# Nanobody mutations against a BrnT family toxin

The surface covered by this nanobody was a stretch of β-sheet on a bacterial BrnT family toxin, together with adjoining loops and the toxin's N-terminus. It mixed hydrophobic side chains with acidic and basic ones.

Target sequence: MAASFDWNPDKNRQLAEERGVTFERVVSSIERGGIVDVLEHPDQERCPGQMIYVVDIGQYLHLVPFVTTPDGTRFLKTIIPSRKAMRDYRRRP

Starting nanobody (VHH): QVQLQESGGGLVQAGGSLRLSCKASGIISSFLEVTWYRQAPGKERELVALITSRGSTLTVDSVKGRFTISRDNVQNTVYLEMNNLKPEDTAVYYCNALARLGAYNYWGQGTQVTVSS

Predicted starting complex, target first:
Amino acid sequence: MAASFDWNPDKNRQLAEERGVTFERVVSSIERGGIVDVLEHPDQERCPGQMIYVVDIGQYLHLVPFVTTPDGTRFLKTIIPSRKAMRDYRRRP
Amino acid sequence: QVQLQESGGGLVQAGGSLRLSCKASGIISSFLEVTWYRQAPGKERELVALITSRGSTLTVDSVKGRFTISRDNVQNTVYLEMNNLKPEDTAVYYCNALARLGAYNYWGQGTQVTVSS
Repeated sequence: MAASFDWNPDKNRQLAEERGVTFERVVSSIERGGIVDVLEHPDQERCPGQMIYVVDIGQYLHLVPFVTTPDGTRFLKTIIPSRKAMRDYRRRP
Repeated sequence: QVQLQESGGGLVQAGGSLRLSCKASGIISSFLEVTWYRQAPGKERELVALITSRGSTLTVDSVKGRFTISRDNVQNTVYLEMNNLKPEDTAVYYCNALARLGAYNYWGQGTQVTVSS
């Protein structure tokens, strides 16, 4: 069994409405091997222990910040499409 | 095909130490996140520690300062060094890995740790 995922349902509805993307799609992508990297949040003073999945959703890379709870659940915070990730991970000739 | 195998468990007196290993067979330079879980009889599986391919770690409060997770990319092995062991640490310890590109969730079969008082 993979790690458990959870999220704020109000945020999930907002993301669906505003960006056409949901945390369910993030989880589905991770389970099919669409995860590209796991990064540390750049501001560890304000966000200690927060990490970021780099995830392919619909052939575009997204940053998905998350925290890991004591039971091992990855609580997903938001979904951000990233032009920078596309440059960094989808190699250019 | 990648497979994970835990080793290093055993019986130890309280206050003792063990080092668990999570070793992958096959080509594994792409493991992105390796997580140690444990499960005691009659309890839900719980997080112990994790390490990312970039070396970032998370260790749960109940074992912080006693357990250290580390990674050896040459040997493709993740270690859990467990010091000052307590009877409460008795469990089967499992490792789990997420891999890059065509990745699958991978689990080992577990290794028993028993801490006697």

Residues are numbered sequentially along each chain, not by an antibody scheme. All structures and binding effects were computed and would need experiments to confirm them.

At the start, binder E33 in CDR1 formed a salt bridge with target R74, and binder R54 in CDR2 formed one with target D37. Around them, binder L32, L50, T52, L58 and L98 covered a patch that included target I35, V38, M51 and T68. Each mutant was built on the running best and compared with it.

## 1. L58→Q/G102→N

Swapped into the starting design, L58→Q/G102→N left predicted binding about the same. Binder L58 had rested on target T68, whereas Q58 lay against target G49 and M51 and hydrogen-bonded to the G49 backbone. Binder N102 found no steady partner. Binder L50 and T52 lost target M51, which may have offset the new bond. Neither mutation was kept.

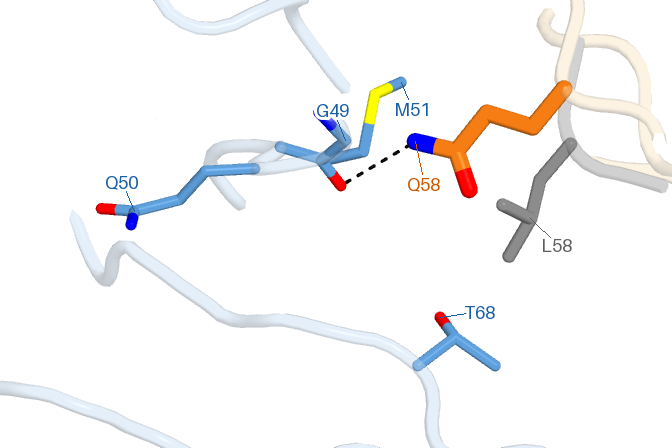
L58→Q near target G49, M51 and T68, with the old side chain in gray, the new one in orange and target residues in blue. Only one of the repeated predictions is pictured each time, with dashes for its possible hydrogen bonds; the discussion ignores those that don't recur across predictions.

## 2. G102→N/N105→E

In a word, the prediction for G102→N/N105→E was better. In CDR3, N105 had simply touched target A2. E105 formed a salt bridge with target R74, met A3 and made a backbone hydrogen bond with M1. The pose shifted, and binder T35 and Y37 lost their bonds to target R74. Binder N102 only grazed the target, so the new charge pair was the likelier cause. Both mutations were carried forward.

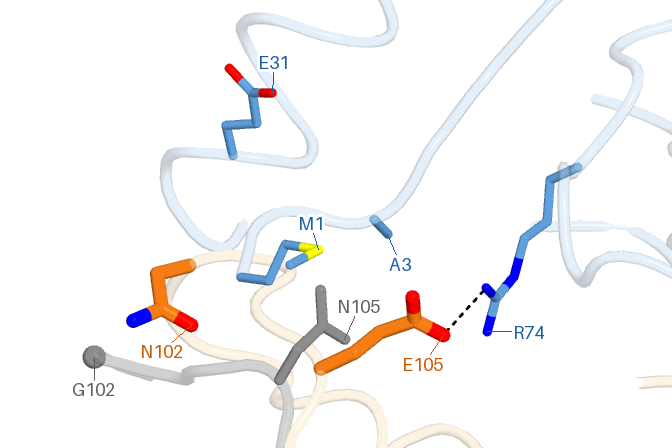
N105→E and G102→N near target M1, A3, E31 and R74, with the old binder overlaid on the new pose.

## 3. S56→M/R100→W/E105→K

With S56→M/R100→W/E105→K, predicted binding worsened. Binder M56 added contact with target E40, G49 and M51, but W100 lost the hydrogen bonds that arginine had donated to the target backbone at I35 and V36. Binder K105 made no steady contact, plausibly because target R74 repelled it. The pose shifted, and the mutant was dropped.

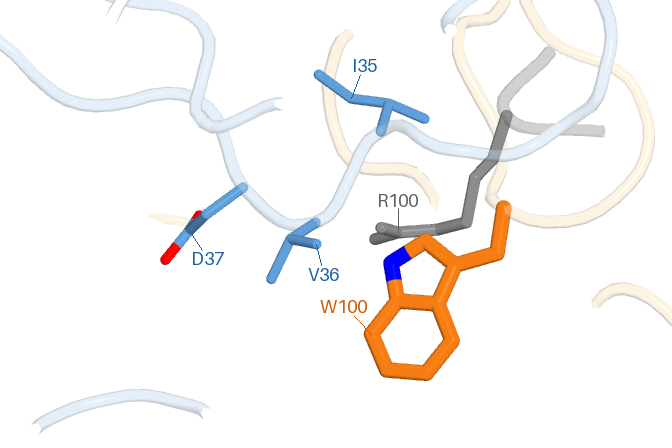
R100→W beside target I35, V36 and D37.

## 4. S53→T/R54→K

For S53→T/R54→K, the direction of predicted binding was sharply downward. Binder K54 preserved the salt bridge to target D37 but lacked arginine's contact with target L39 and hydrogen bond to Y89. Binder T53 had no steady partner. Charge alone may not replace arginine's broad, hydrogen-bonding head, although the mutations were not separated. Neither was kept.

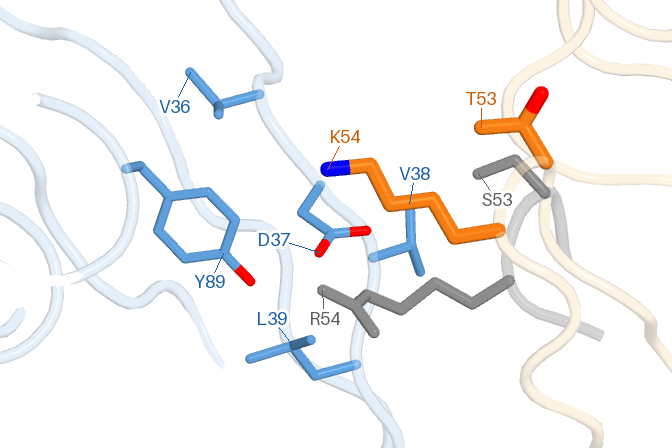
R54→K and S53→T near target D37, L39 and Y89.

## 5. R54→V/L101→S

For the binder carrying R54→V/L101→S, association was predicted to be strongly disfavored relative to the running best. Short, uncharged V54 lost the links to target D37, L39 and Y89 apart from a faint touch on D37. Binder S101 retained the backbone bond to target G33, which pointed to position 54 as the probable cause. The mutant was discarded.

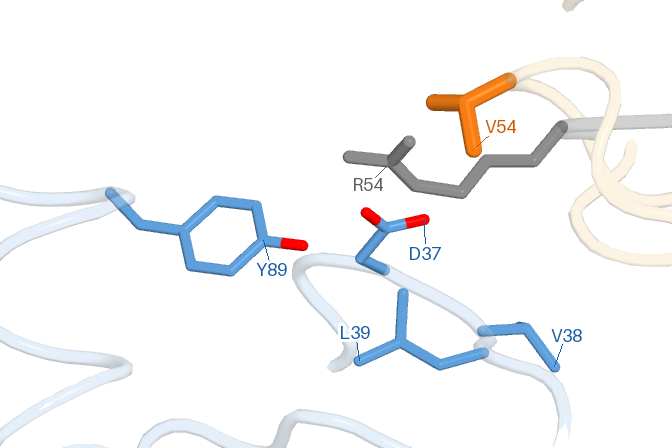
R54→V beside target D37, V38, L39 and Y89.

## 6. L58→Q/Y104→R

Introduced into the running best, L58→Q/Y104→R boosted predicted binding. Binder L58 had touched only target G49; glutamine's amide bonded to that backbone, and the side chain also reached target M51. Binder R104 kept tyrosine's contact with target M1 but not A2. The neighboring losses of mutant 1 did not accompany Q58 here, though either mutation could have supplied the gain. Both were carried forward.

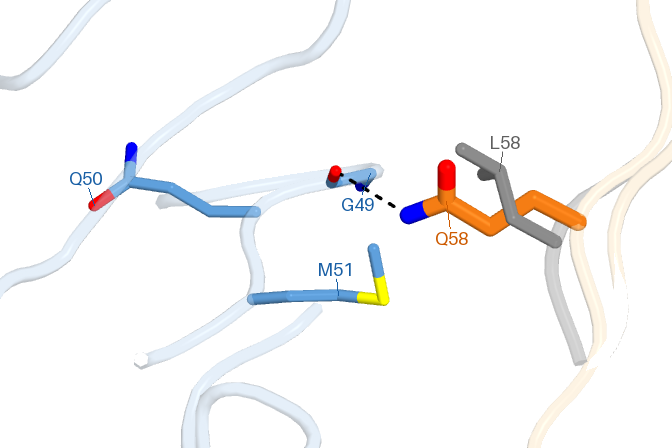
L58→Q beside target G49, Q50 and M51.

## 7. V34→I/L101→V/A103→G

The computed verdict on V34→I/L101→V/A103→G was, in a word, better. Binder I34 had no steady target contact, V101 kept the backbone bond to target G33, and G103 gave up alanine's backbone bond to target A3 and its packing against I30 and E31. These local changes did not explain the gain. The loops may have settled differently, since binder E33 now lay against target Y53 and binder L50 against target M51. All three mutations were kept.

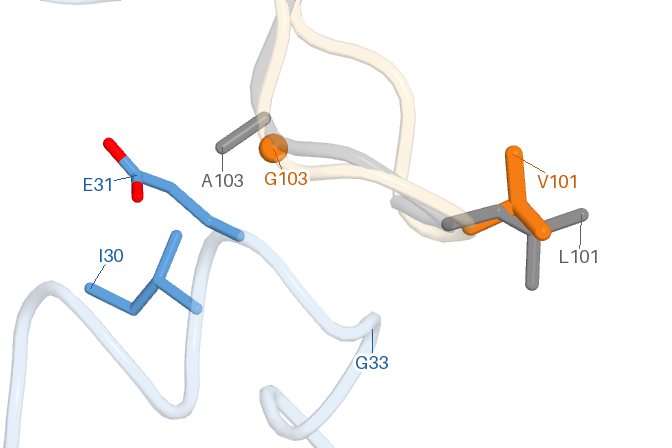
A103→G and L101→V near target I30, E31 and G33.

## 8. L98→V/R104→K

With L98→V/R104→K, predicted binding worsened greatly. Binder L98 had lightly brushed target A3, Y53 and R74, while binder R104 had rested on target M1. The mutant could not be placed reliably on the target, so no contacts explained the cost of these conservative CDR3 changes. The running best stood.

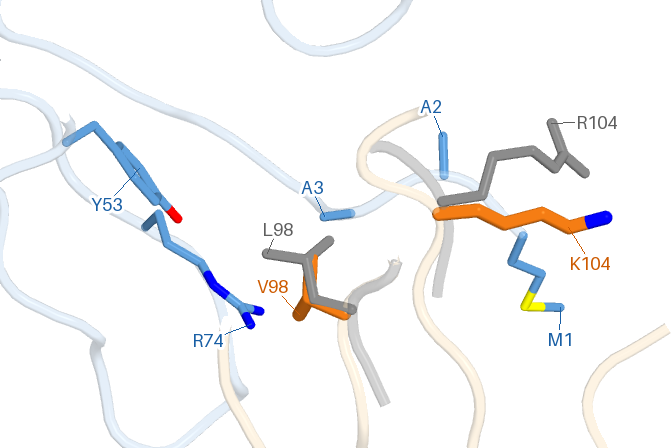
R104→K and L98→V with target M1, A3, Y53 and R74.

## 9. S56→N/E105→W

S56→N/E105→W sent predicted binding steeply downward. Binder N56 gained a hydrogen bond to target E40. Binder W105 lay against target A3 and R74, but the salt bridge and the backbone bond to target M1 disappeared. Renewed bonds from binder T35 and Y37 to target R74 apparently could not compensate. The mutant was dropped.

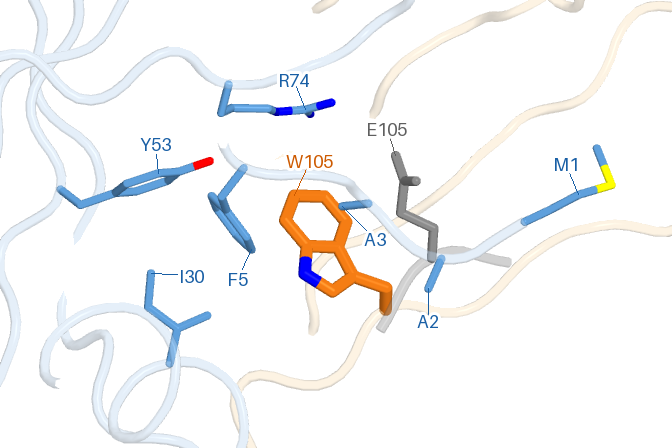
E105→W among target M1, A3, Y53 and R74.

## 10. R100→S/E105→Y

For the binder carrying R100→S/E105→Y, modelled association was far less favorable than for the running best. Binder Y105 hydrogen-bonded to target Y53 and R74 but offered no negative charge, and the short S100 lost the bond to the target V36 backbone. Either loss could have mattered, and neither mutation was kept.

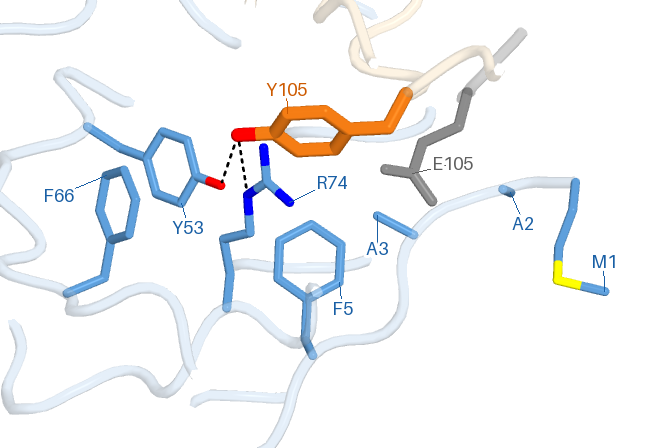
E105→Y among target A3, Y53, F66 and R74.

## 11. T52→K/R104→Y

Placed in the running best, T52→K/R104→Y severely impaired predicted binding, and no dependable pose emerged. Binder T52 had fitted against target V38 and M51, a hydrophobic spot probably ill suited to a long, charged lysine. Tyrosine at binder position 104 had been accommodated in earlier designs, making K52 the stronger suspect. The mutant was set aside.

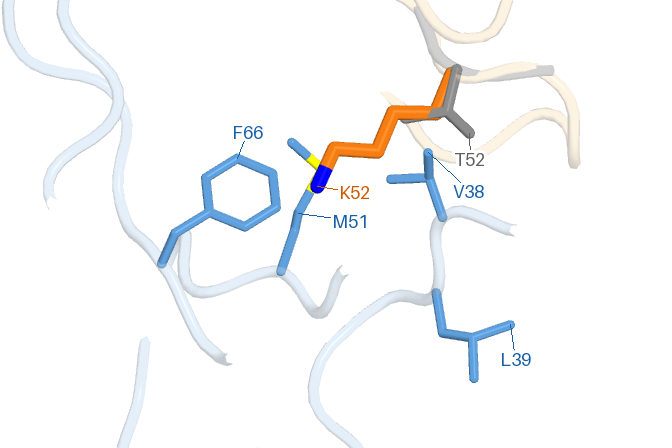
T52→K near target V38, M51 and F66, with the mutant overlaid on the earlier design's pose.

## 12. E33→Y/Q58→L/E105→T

In short, E33→Y/Q58→L/E105→T was predicted to be far worse. It removed both binder glutamates that had paired with target R74, along with the amide that had bonded to target G49. Lost charge pairing was a plausible cause, but the modelled complex was too uncertain to show new contacts. None of these mutations was kept.

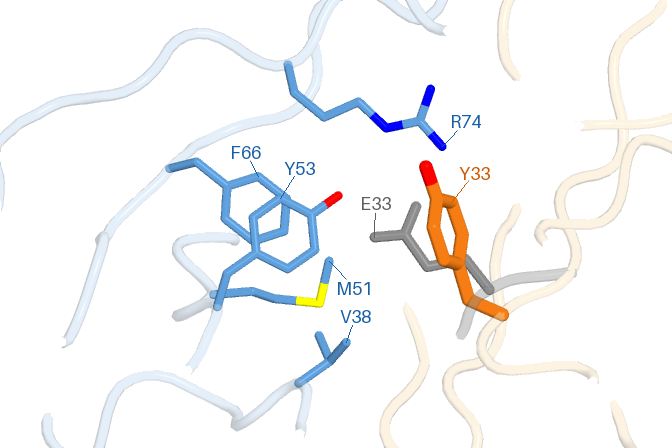
E33→Y near target V38, Y53 and R74, with the mutant overlaid on the earlier design's pose.

## 13. E33→I/V101→R

The consequence of E33→I/V101→R was a large fall in predicted binding. Binder I33 touched target V38 but could not reproduce glutamate's bonds to target Y53 and R74. Binder R101 lost the backbone bond to target G33, and binder E105 lost its own to target M1. Both CDR1 and CDR3 thus shed polar anchors, and the mutant was dropped.

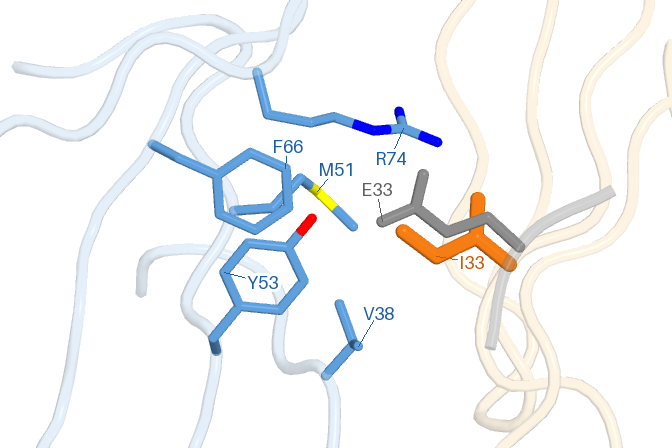
E33→I among target V38, M51, Y53 and R74.

## 14. Q58→L/G103→A

For the double reversion Q58→L/G103→A, predicted binding moved downward. Binder L58 lost the hydrogen bond to target G49 and the contact with M51. Binder A103 regained its backbone bond to target A3 and its contacts with I30 and E31, while binder R54 lost its bond to target Y89. The CDR2 losses may have outweighed the CDR3 gains. The running best stood.

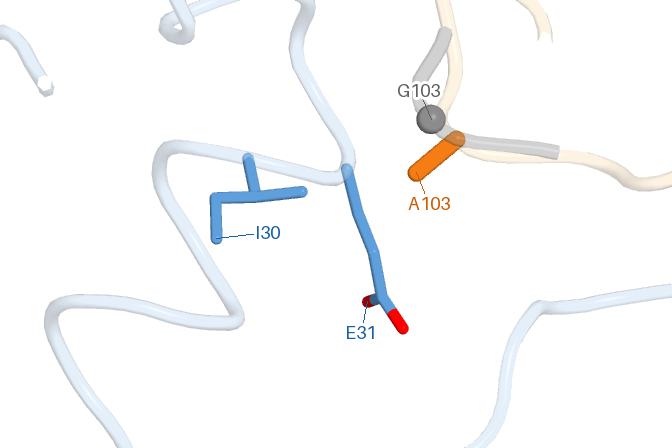
G103→A beside target I30 and E31.

## 15. L32→Y/R54→Y/G103→S

For the binder carrying L32→Y/R54→Y/G103→S, predicted association was heavily disfavored, with no reliable placement on the target. Binder L32 had sat against target I35 and V38, where tyrosine may have been too bulky, and binder Y54 could not form a salt bridge with target D37. The contribution of binder S103 was unknown. The mutant was discarded.

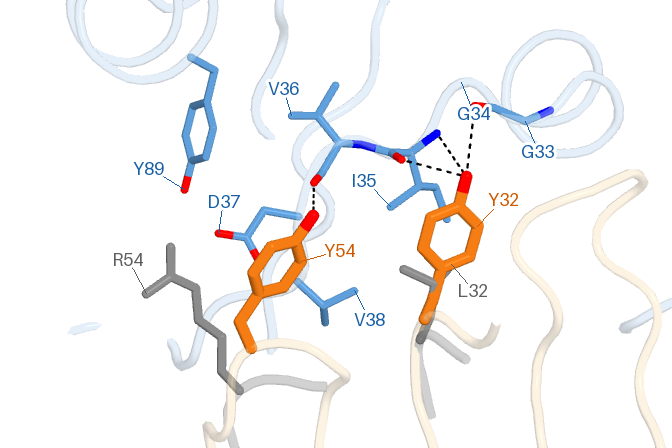
R54→Y and L32→Y with target I35, D37, V38 and Y89.

## 16. Q58→F/E105→D

Swapped into the running best, Q58→F/E105→D greatly weakened predicted binding and left the pose uncertain. Binder D105 kept the negative charge but, being one carbon shorter, may have struggled to reach target R74. Binder F58 had no side-chain donor for the target G49 backbone. Either could have been responsible, and neither was kept.

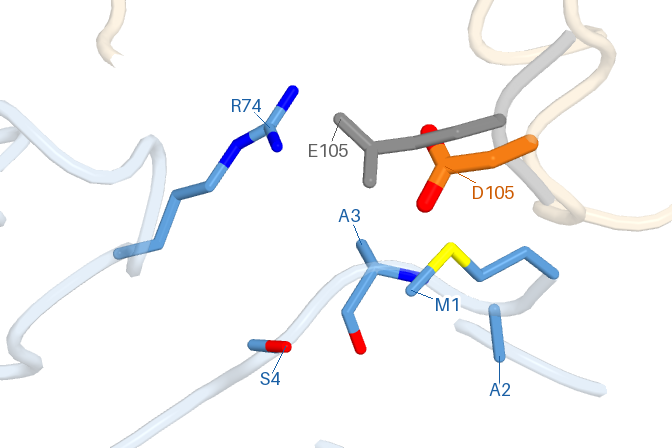
E105→D with target M1, A3 and R74.

## 17. T52→Y/L98→I/R100→V

Put briefly, the prediction for T52→Y/L98→I/R100→V was much worse. Binder Y52 left target V38 and reached F66 and T68, binder I98 met target A3, and binder V100 lost the bond to the target V36 backbone. The pose shifted and binder L32 came off target I35 and V38, perhaps displaced by the larger residue at 52. The mutant was dropped.

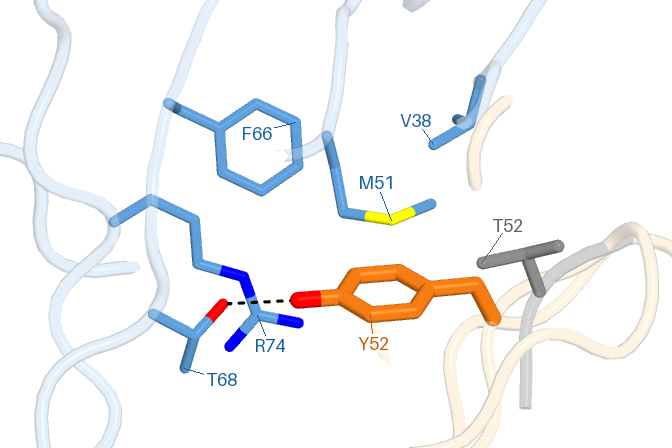
T52→Y among target V38, M51, F66 and T68.

## 18. L50→H/G103→A

With L50→H/G103→A, predicted binding worsened. Binder L50 had packed against target M51, which the more polar histidine only skimmed. Binder A103 recovered its former contacts, but binder R54 again lost its bond to target Y89, as in mutant 14. This hinted at an indirect cost of alanine, which was never tested alone. Neither mutation was kept.

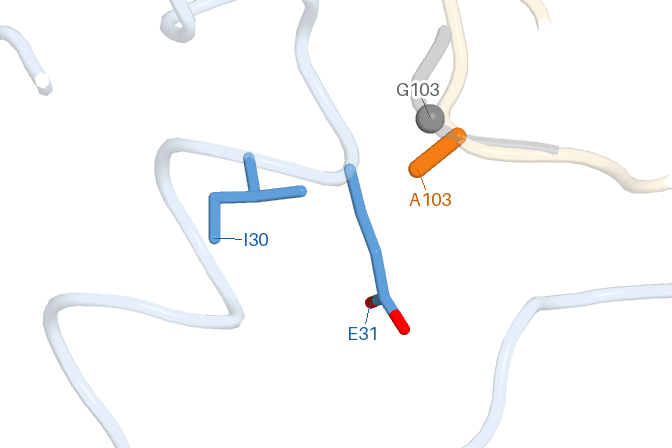
G103→A next to target I30 and E31.

## The final design

Mutant 7 was the best design overall, with a confidently modelled interface and far better predicted binding than the start. It carried V34→I/L58→Q/L101→V/G102→N/A103→G/Y104→R/N105→E.

Final sequence: QVQLQESGGGLVQAGGSLRLSCKASGIISSFLEITWYRQAPGKERELVALITSRGSTQTVDSVKGRFTISRDNVQNTVYLEMNNLKPEDTAVYYCNALARVNGREYWGQGTQVTVSS

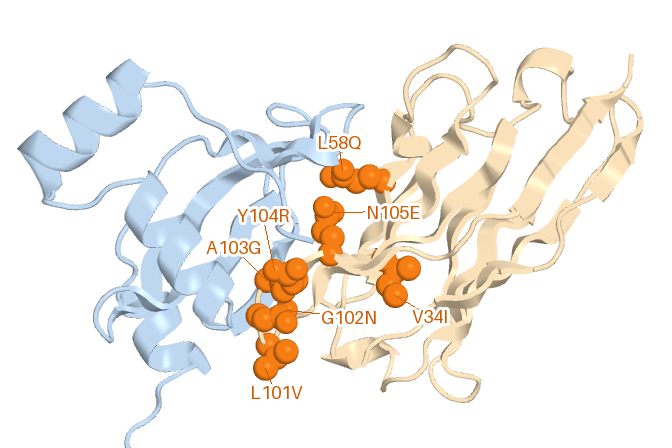
The whole final complex, with the target in pale blue, the binder in pale orange and side chains that differ from the start as orange spheres.

## What this target wants from a binder

The predictions favored matched charges with sufficient reach: glutamates at binder positions 33 and 105 around target R74, and arginine at binder position 54 against target D37, L39 and Y89. They also favored hydrogen bonds to exposed target backbone, from binder Q58 to target G49, from binder R100 to target V36, and from the binder main chain at 101 and 105 to target G33 and M1.

Between these anchors, the favored designs had modest, uncharged side chains, with binder L32, L50 and T52 covering target I35, V38 and M51. They also retained binder L98 and had glycine at 103, despite its sparse contacts.

The predictions disfavored mutants that removed, reversed or shortened the acidic anchors, replaced binder R54 or R100, or put bulky or charged residues on the hydrophobic patch. Extra contacts elsewhere did not rescue a lost salt bridge. Because mutations always came in groups, these preferences for single positions remain inferences.